Engineer: The target is a DUF493 domain-containing protein from Ignavibacteria: MILGENEKRPQIEYPCEWSYRIIGDDIKKMVEAVEDAVKDLQYDLQASNISDKGNYFSISLKVFVENEVIRDIIYEKIKSHKNVKMVF

The starting nanobody, numbered sequentially along its chain, is: QVQLQESGGGLVQAGGSLRLSCAASGSDSRVLLNGWYRQAPGKQRELLASILPPGGTNYADSVKDRFTISRDNAKNTVYLQINSLKPEDTAVYYCNSLNNSYGQRAKDYWGQGTQVTVSS

A model of the two together, with the target as the first chain:
Amino acid sequence: MILGENEKRPQIEYPCEWSYRIIGDDIKKMVEAVEDAVKDLQYDLQASNISDKGNYFSISLKVFVENEVIRDIIYEKIKSHKNVKMVF
Amino acid sequence: QVQLQESGGGLVQAGGSLRLSCAASGSDSRVLLNGWYRQAPGKQRELLASILPPGGTNYADSVKDRFTISRDNAKNTVYLQINSLKPEDTAVYYCNSLNNSYGQRAKDYWGQGTQVTVSS
């Protein structure tokens, strides 16, 4: 967690690679949700556990986005899925 | 294409153990997840255990203290050790591999299954 930064807001040049981290409770449904959200874009995803007991999973998603609107649409689509608990 | 072949099933008495193996061949993509499932007659296929490279594991509560999933990366083989077997464990056991390649949707691969029969 980054705390207390006093920096200028960065200016993002598009298209660019954007990263999301997705936390949820069903890895196969999470992968499907992510891939449905980005289906026509260039992306890569990897998966891991968060917990030794395996109740929660993390997906690391990298995707090339054309603009901020598309970036935010992807975020909202993924966040809305019932098996997704958090998106960063 | 990935091809999966299970082995190690058979007939065993209650209280016994088996080690199931799943050898993968034809690797054309990265493994995201390996899993073991079972399906008893008249029931839906249920997830028993999964393993994510490099090694995080997950278990269904019904088998948590009796089953152990593991992976030998050098042999491209996933194992399920099944201990303290009960007649209700009788089922066809399937291995699963979820794989992806850069820029392509993940795809599930399934073996043909191996029968485990537990006699009382």

Analyst: Every structure and effect on binding here is a computed estimate, presumably a sensible one, and none is measured.

Engineer: The first step pairs N96Y and Y102S in CDR3. Binder Asn96 hydrogen-bonds to target Lys28, and binder Tyr102 rests against target Asp44. What happens?

Analyst: The pair is predicted to be very damaging. Tyr96 only grazes Lys28, while Ser102 bonds to the backbone of target Tyr43. Either mutation could be responsible.

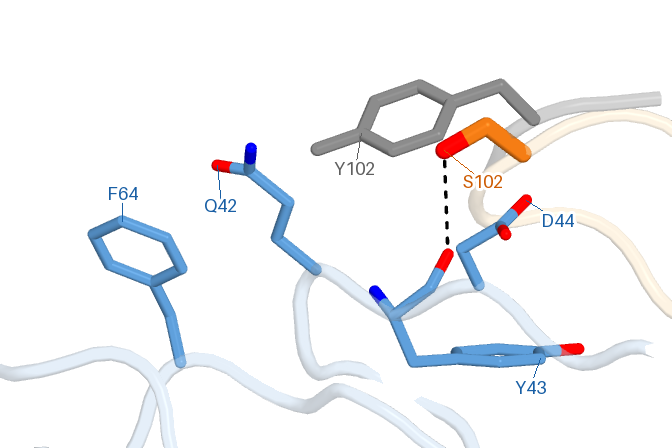
Y102S is shown near target Tyr43 and Asp44, with the old side chain gray, the new one orange and target residues blue. Only one of the repeated predictions is pictured each time, with dashes for its possible hydrogen bonds; the text goes by what most predictions agree on, which may be fewer bonds.

Engineer: What about G56I in CDR2, where the glycine just brushes target Asn49?

Analyst: It is predicted to be harmful. Isoleucine settles against Asn49, but the loop may need glycine's flexibility more than that contact.

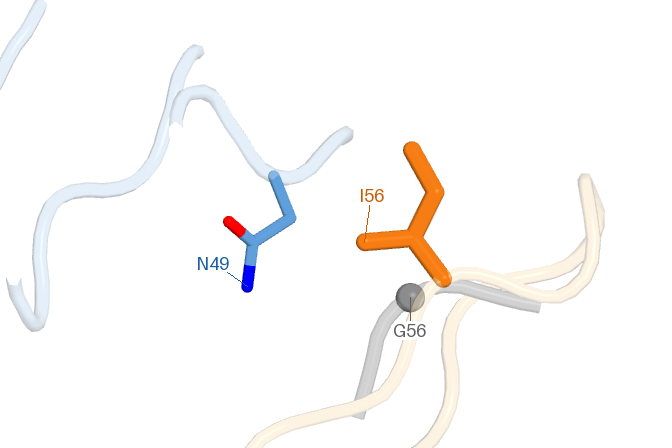
G56I is shown beside target Asn49.

Engineer: Leu98 in CDR3 lightly touches Lys28 and Val31 on the target's helix. How does L98I fare?

Analyst: The prediction is that it is very harmful. Isoleucine presses against Lys28, and binder Asn96 loses its bond to that lysine. Branching close to the backbone may fit poorly here.

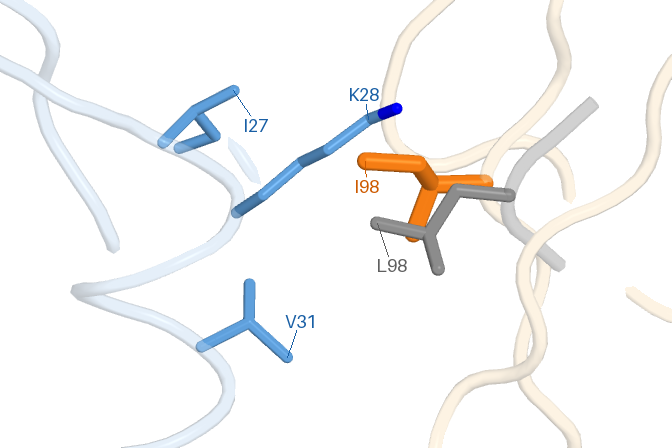
L98I is shown with target Ile27, Lys28 and Val31.

Engineer: And L32D, replacing a CDR1 leucine that lies against target Leu45?

Analyst: That is predicted to be severely damaging. The nanobody can no longer be placed reliably, possibly because burying a charge beside a hydrophobic residue is costly.

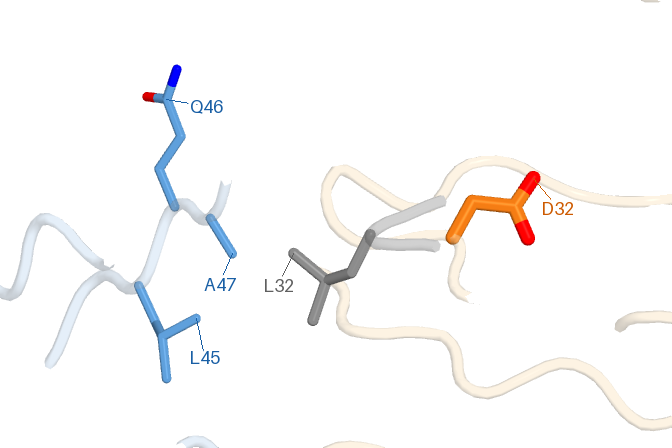
L32D is shown with target Leu45, Gln46 and Ala47.

Engineer: Asn58 in CDR2 hydrogen-bonds to target Asn49 and touches target Gly54 and Phe57. What does N58E do?

Analyst: Its predicted effect is harmful. Glutamate meets target Asn55 and Phe57 but makes no bond to Asn49, which binder Leu52 now touches. The longer, charged side chain probably suits this spot less well.

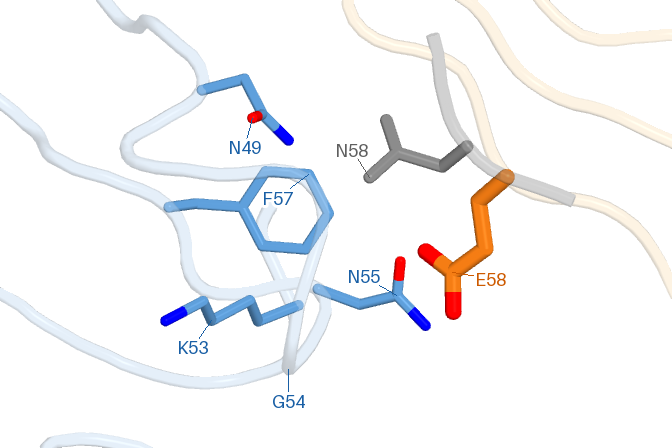
N58E is shown among target Asn49, Gly54, Asn55 and Phe57.

Engineer: Back at binder Asn96, with its hydrogen bond to target Lys28, what about N96W?

Analyst: It is predicted to be damaging. Tryptophan hardly reaches Lys28, framework Tyr37 loses its own bond to that lysine, and binder Leu52 and Asn58 leave target Phe57. Considering the earlier tyrosine too, there may be little room for a ring.

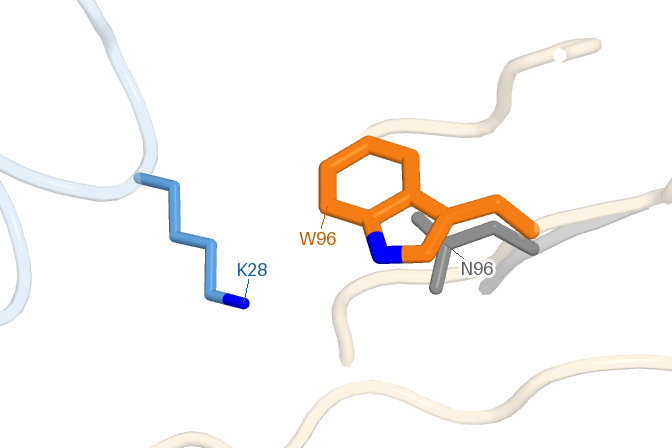
N96W is shown beside target Lys28.

Engineer: Next come L52F and N100F together. Leu52 in CDR2 contacts target Ala47, Ser48 and Phe57, and Asn100 in CDR3 bonds to the backbone of target Leu45.

Analyst: This step is predicted to be advantageous, and both mutations enter the parent sequence. Phe52 sits against target Ile27, Ala47 and Phe57, while Phe100 lies along target Tyr43, Asp44 and Leu45. Binder Pro54 gains target Ala47, and binder Arg105 trades its salt bridge with target Asp36 for a bond to the backbone of target Lys39. The rings plausibly bury more nonpolar surface, though neither can be credited alone.

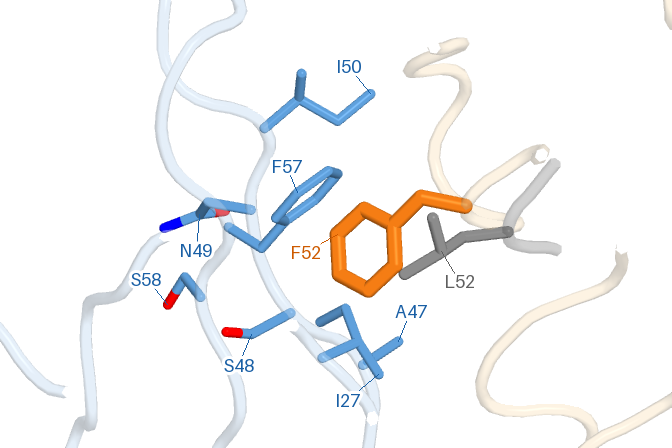
L52F is shown with target Ile27, Ala47, Ser48 and Phe57.

Engineer: Asp108 in CDR3 forms a salt bridge with target Lys28. Does D108E change anything?

Analyst: It is predicted to be tolerated, with no real gain, so the parent sequence keeps aspartate. Glutamate preserves the bridge, which probably matters more than the hydrogen bonds lost from binder Asn96 to Lys28 and from binder Tyr102 to target Gln42.

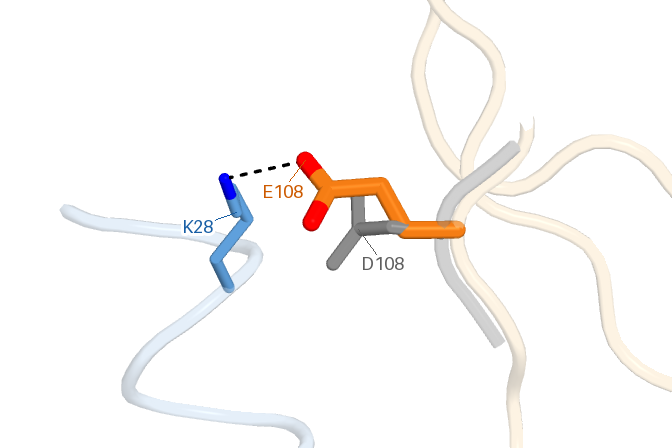
D108E is shown beside target Lys28.

Engineer: How about R30N with P54D? Arg30 in CDR1 forms a salt bridge with target Asp44, bonds to the backbone of target Leu45 and touches target Gln46. Pro54 in CDR2 rests on target Ala47 and Ser48.

Analyst: Together they are predicted to be harmless, but they are not carried forward. Asn30 has no lasting contact, and Asp54 only skims Ser48. The nanobody shifts, bringing its Leu32 against target Leu45 and Ala47, which may offset the losses.

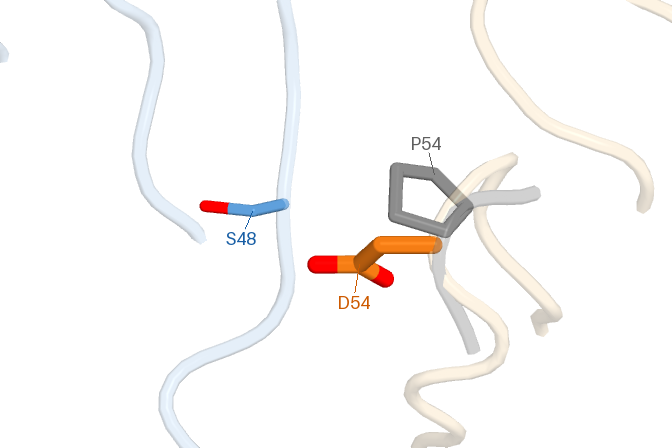
P54D is shown near target Ser48, with the old binder laid onto the new pose.

Engineer: Now take N58V with A106W. Binder Asn58 only grazes target Phe57 at this point, and Ala106 in CDR3 bonds through its backbone to target Glu35.

Analyst: The combination is predicted to be very harmful, and no dependable binding arrangement emerges. Tryptophan might crowd the target's helix, but its effect cannot be separated from the valine's.

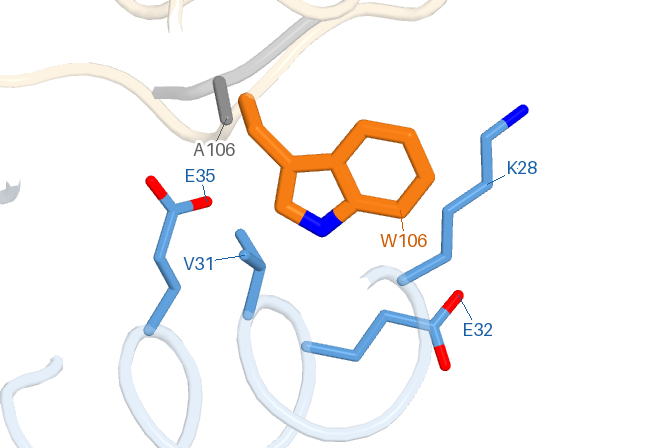
A106W is shown with target Lys28, Val31, Glu32 and Glu35.

Engineer: Binder Gly56 now has no consistent contact with the target. What does G56S do?

Analyst: It is predicted to be damaging. Serine makes only faint contact with target Asn49, which explains little. As with isoleucine, the loop may prefer a backbone shape that glycine adopts easily.

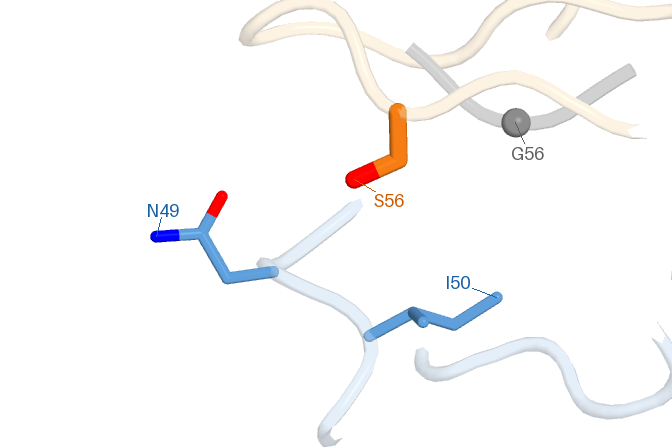
G56S is shown near target Asn49 and Ile50.

Engineer: Binder Leu32 currently leans on target Gln46. What about L32Y?

Analyst: A strongly harmful effect is predicted. Tyrosine finds no stable partner, the nanobody shifts, and its Arg30 loses the bonds to target Asp44 and Leu45. Alongside the aspartate result, this suggests a need for a moderately sized nonpolar side chain.

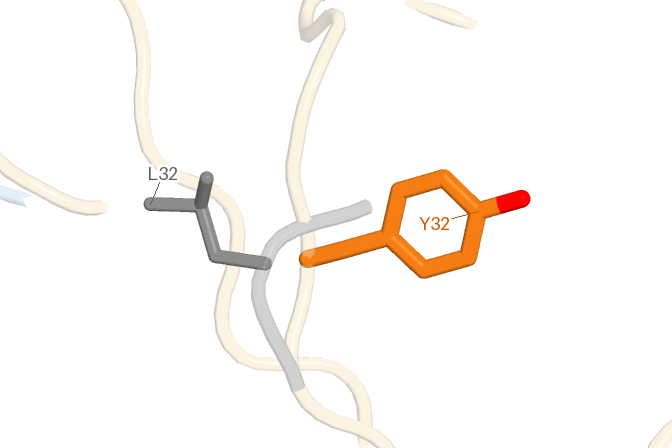
L32Y is shown with the old binder laid onto the new pose and no target residue close enough to draw.

Engineer: The next step combines F52Q and D108S. Binder Phe52 contacts target Ile27, Ala47 and Phe57, while binder Asp108 pairs with target Lys28.

Analyst: This is predicted to be harmful. Glutamine keeps those neighbors and adds a bond to the backbone of target Ser58, but serine scarcely reaches Lys28. The cost could come from the missing salt bridge, a polar group in a hydrophobic patch, or both.

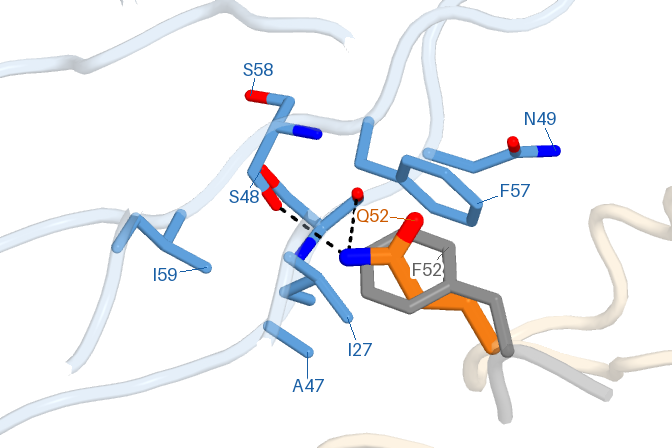
F52Q is shown with target Ile27, Ala47, Phe57 and Ser58.

Engineer: What of F100M with R105Y in CDR3? Phe100 covers target Tyr43, Asp44 and Leu45, and Arg105 bonds to the backbones of target Glu35 and Lys39.

Analyst: They are predicted to be highly damaging. Methionine retains only Tyr43, while the new tyrosine touches Glu35, Lys39 and Tyr43 without arginine's hydrogen bonds. Both thinner coverage of the strand and the missing bonds may contribute.

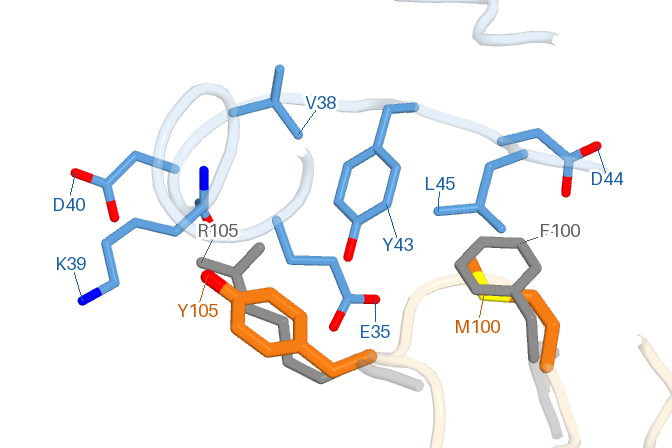
R105Y and F100M are shown with target Glu35, Lys39, Tyr43, Asp44 and Leu45.

Engineer: Binder Leu98 now sits against target Lys28. How does L98F turn out?

Analyst: It is predicted to be helpful and joins the parent sequence. Phenylalanine spans target Lys28 and Val31, and binder Arg105 regains salt bridges with target Glu35 and Asp36. Binder Leu33, Tyr37 and Asn96 lose their interactions with Lys28, but fuller coverage of the helix seems to outweigh that. Unlike isoleucine, the ring adds reach without branching beside the backbone.

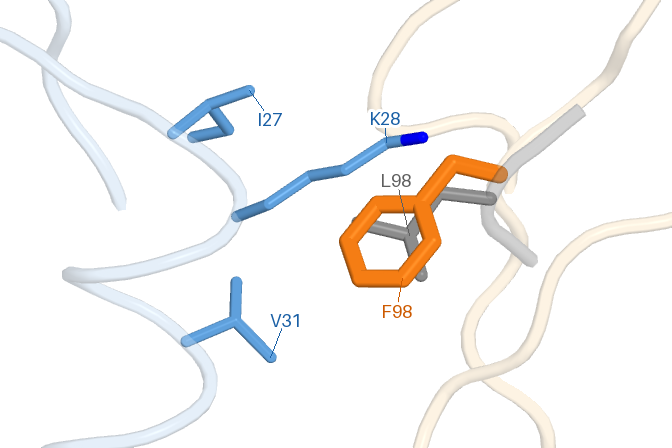
L98F is shown with target Ile27, Lys28 and Val31.

Engineer: Leu33 in CDR1 touches target Ile27. What happens with L33K?

Analyst: The mutation is predicted to be damaging. Lysine holds no steady contact, probably because its charge favors water over the nonpolar Ile27.

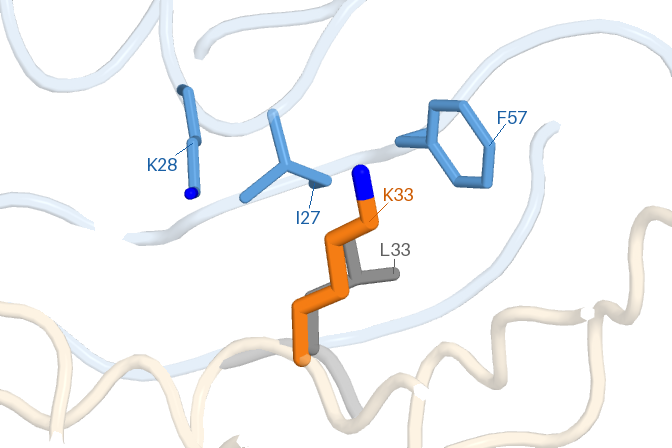
L33K is shown with target Ile27, Lys28 and Phe57.

Engineer: And L33S, at that same contact with target Ile27?

Analyst: That is predicted to be very damaging. Serine hardly meets Ile27, the nanobody shifts, and its Pro54 leaves target Ala47, Ser48 and Asn49. Leucine's hydrophobic bulk may help seat the neighboring loop.

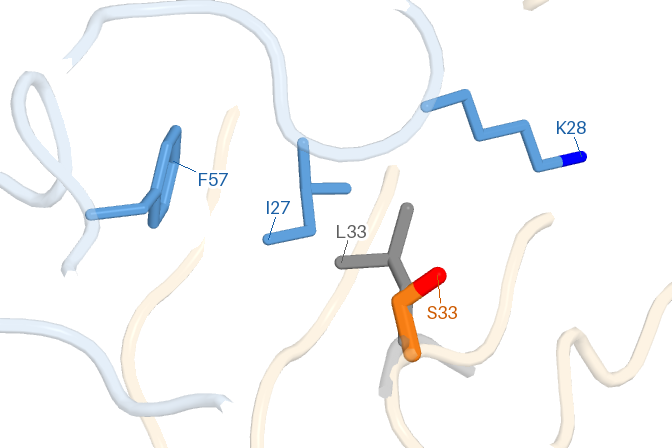
L33S is shown with target Ile27, Lys28 and Phe57.

Engineer: Consider F98R with A106H. Binder Phe98 covers target Lys28 and Val31, and binder Ala106 has its backbone bond to target Glu35.

Analyst: The predicted effect is severely harmful, leaving the nanobody's placement uncertain. Arginine may be repelled by Lys28, and histidine may crowd the helix, but neither effect is isolated.

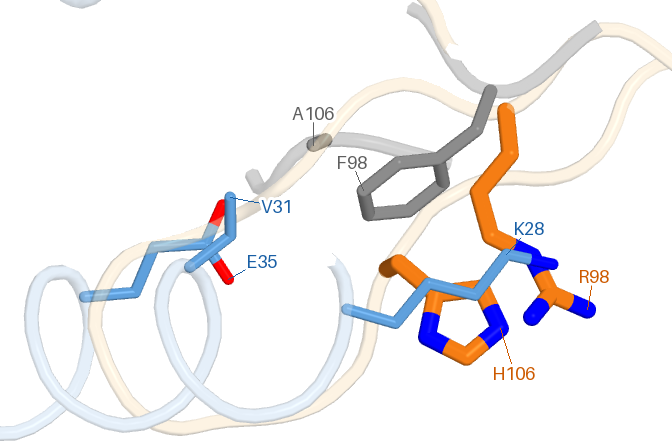
F98R and A106H are shown near target Lys28, Val31 and Glu35, with the variant laid onto the earlier design's pose.

Engineer: What about R30Y with A106Y? Binder Arg30 engages target Asp44, Leu45 and Gln46, and binder Ala106 still bonds to target Glu35.

Analyst: This step is predicted to be very harmful. Tyr30 makes no lasting contact. Tyr106 keeps the backbone bond and leans on target Val31 and Glu35, while binder Pro54 loses target Ala47 and Ser48. Since losing Arg30 is tolerated in another pairing, bulk at either position may be the problem.

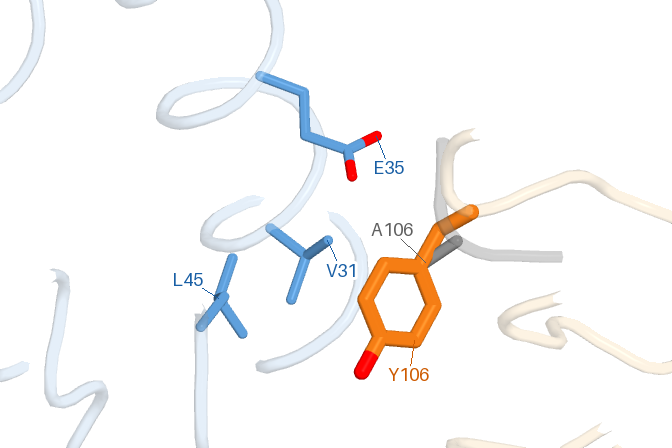
A106Y is shown with target Val31, Glu35 and Leu45.

Engineer: Which design comes out best overall?

Analyst: The parent sequence carrying L52F, L98F and N100F. Together these are predicted to be highly advantageous over the start, with a confidently modelled interface: QVQLQESGGGLVQAGGSLRLSCAASGSDSRVLLNGWYRQAPGKQRELLASIFPPGGTNYADSVKDRFTISRDNAKNTVYLQINSLKPEDTAVYYCNSFNFSYGQRAKDYWGQGTQVTVSS

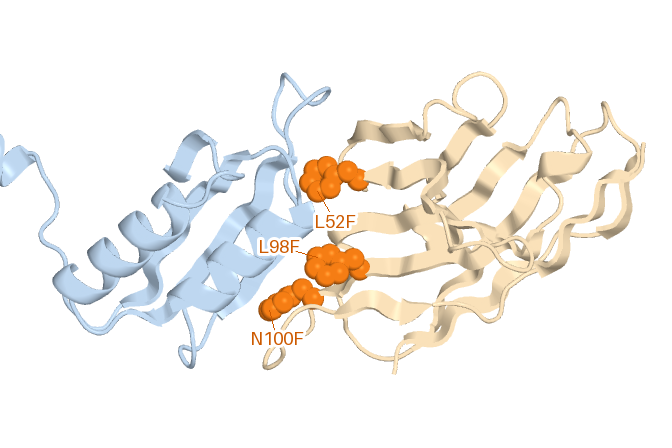
The final complex is shown with the target pale blue, the binder pale orange and the side chains that differ from the start as orange spheres.

Engineer: So what does this target want from a binder?

Analyst: The predictions favor phenylalanine at binder position 52 against target Ile27, Ala47 and Phe57, at 98 over target Lys28 and Val31, and at 100 along the target strand from Tyr43 to Leu45. Only the gain at 98 is isolated. Binder Leu32 and Leu33 supply medium-sized hydrophobic contacts beside these rings.

Complementary charges surround them: binder Asp108, or equally glutamate, pairs with target Lys28, and binder Arg105 with target Glu35 and Asp36. Binder Arg30 pairs with target Asp44, though it appears dispensable in one combination.

On the binder, the predictions also favor keeping Gly56, Asn58 and Asn96, and avoiding charged or polar replacements at 32 and 33 and isoleucine at 98. A small residue at 106 looks safest, although the evidence there comes only from paired mutations.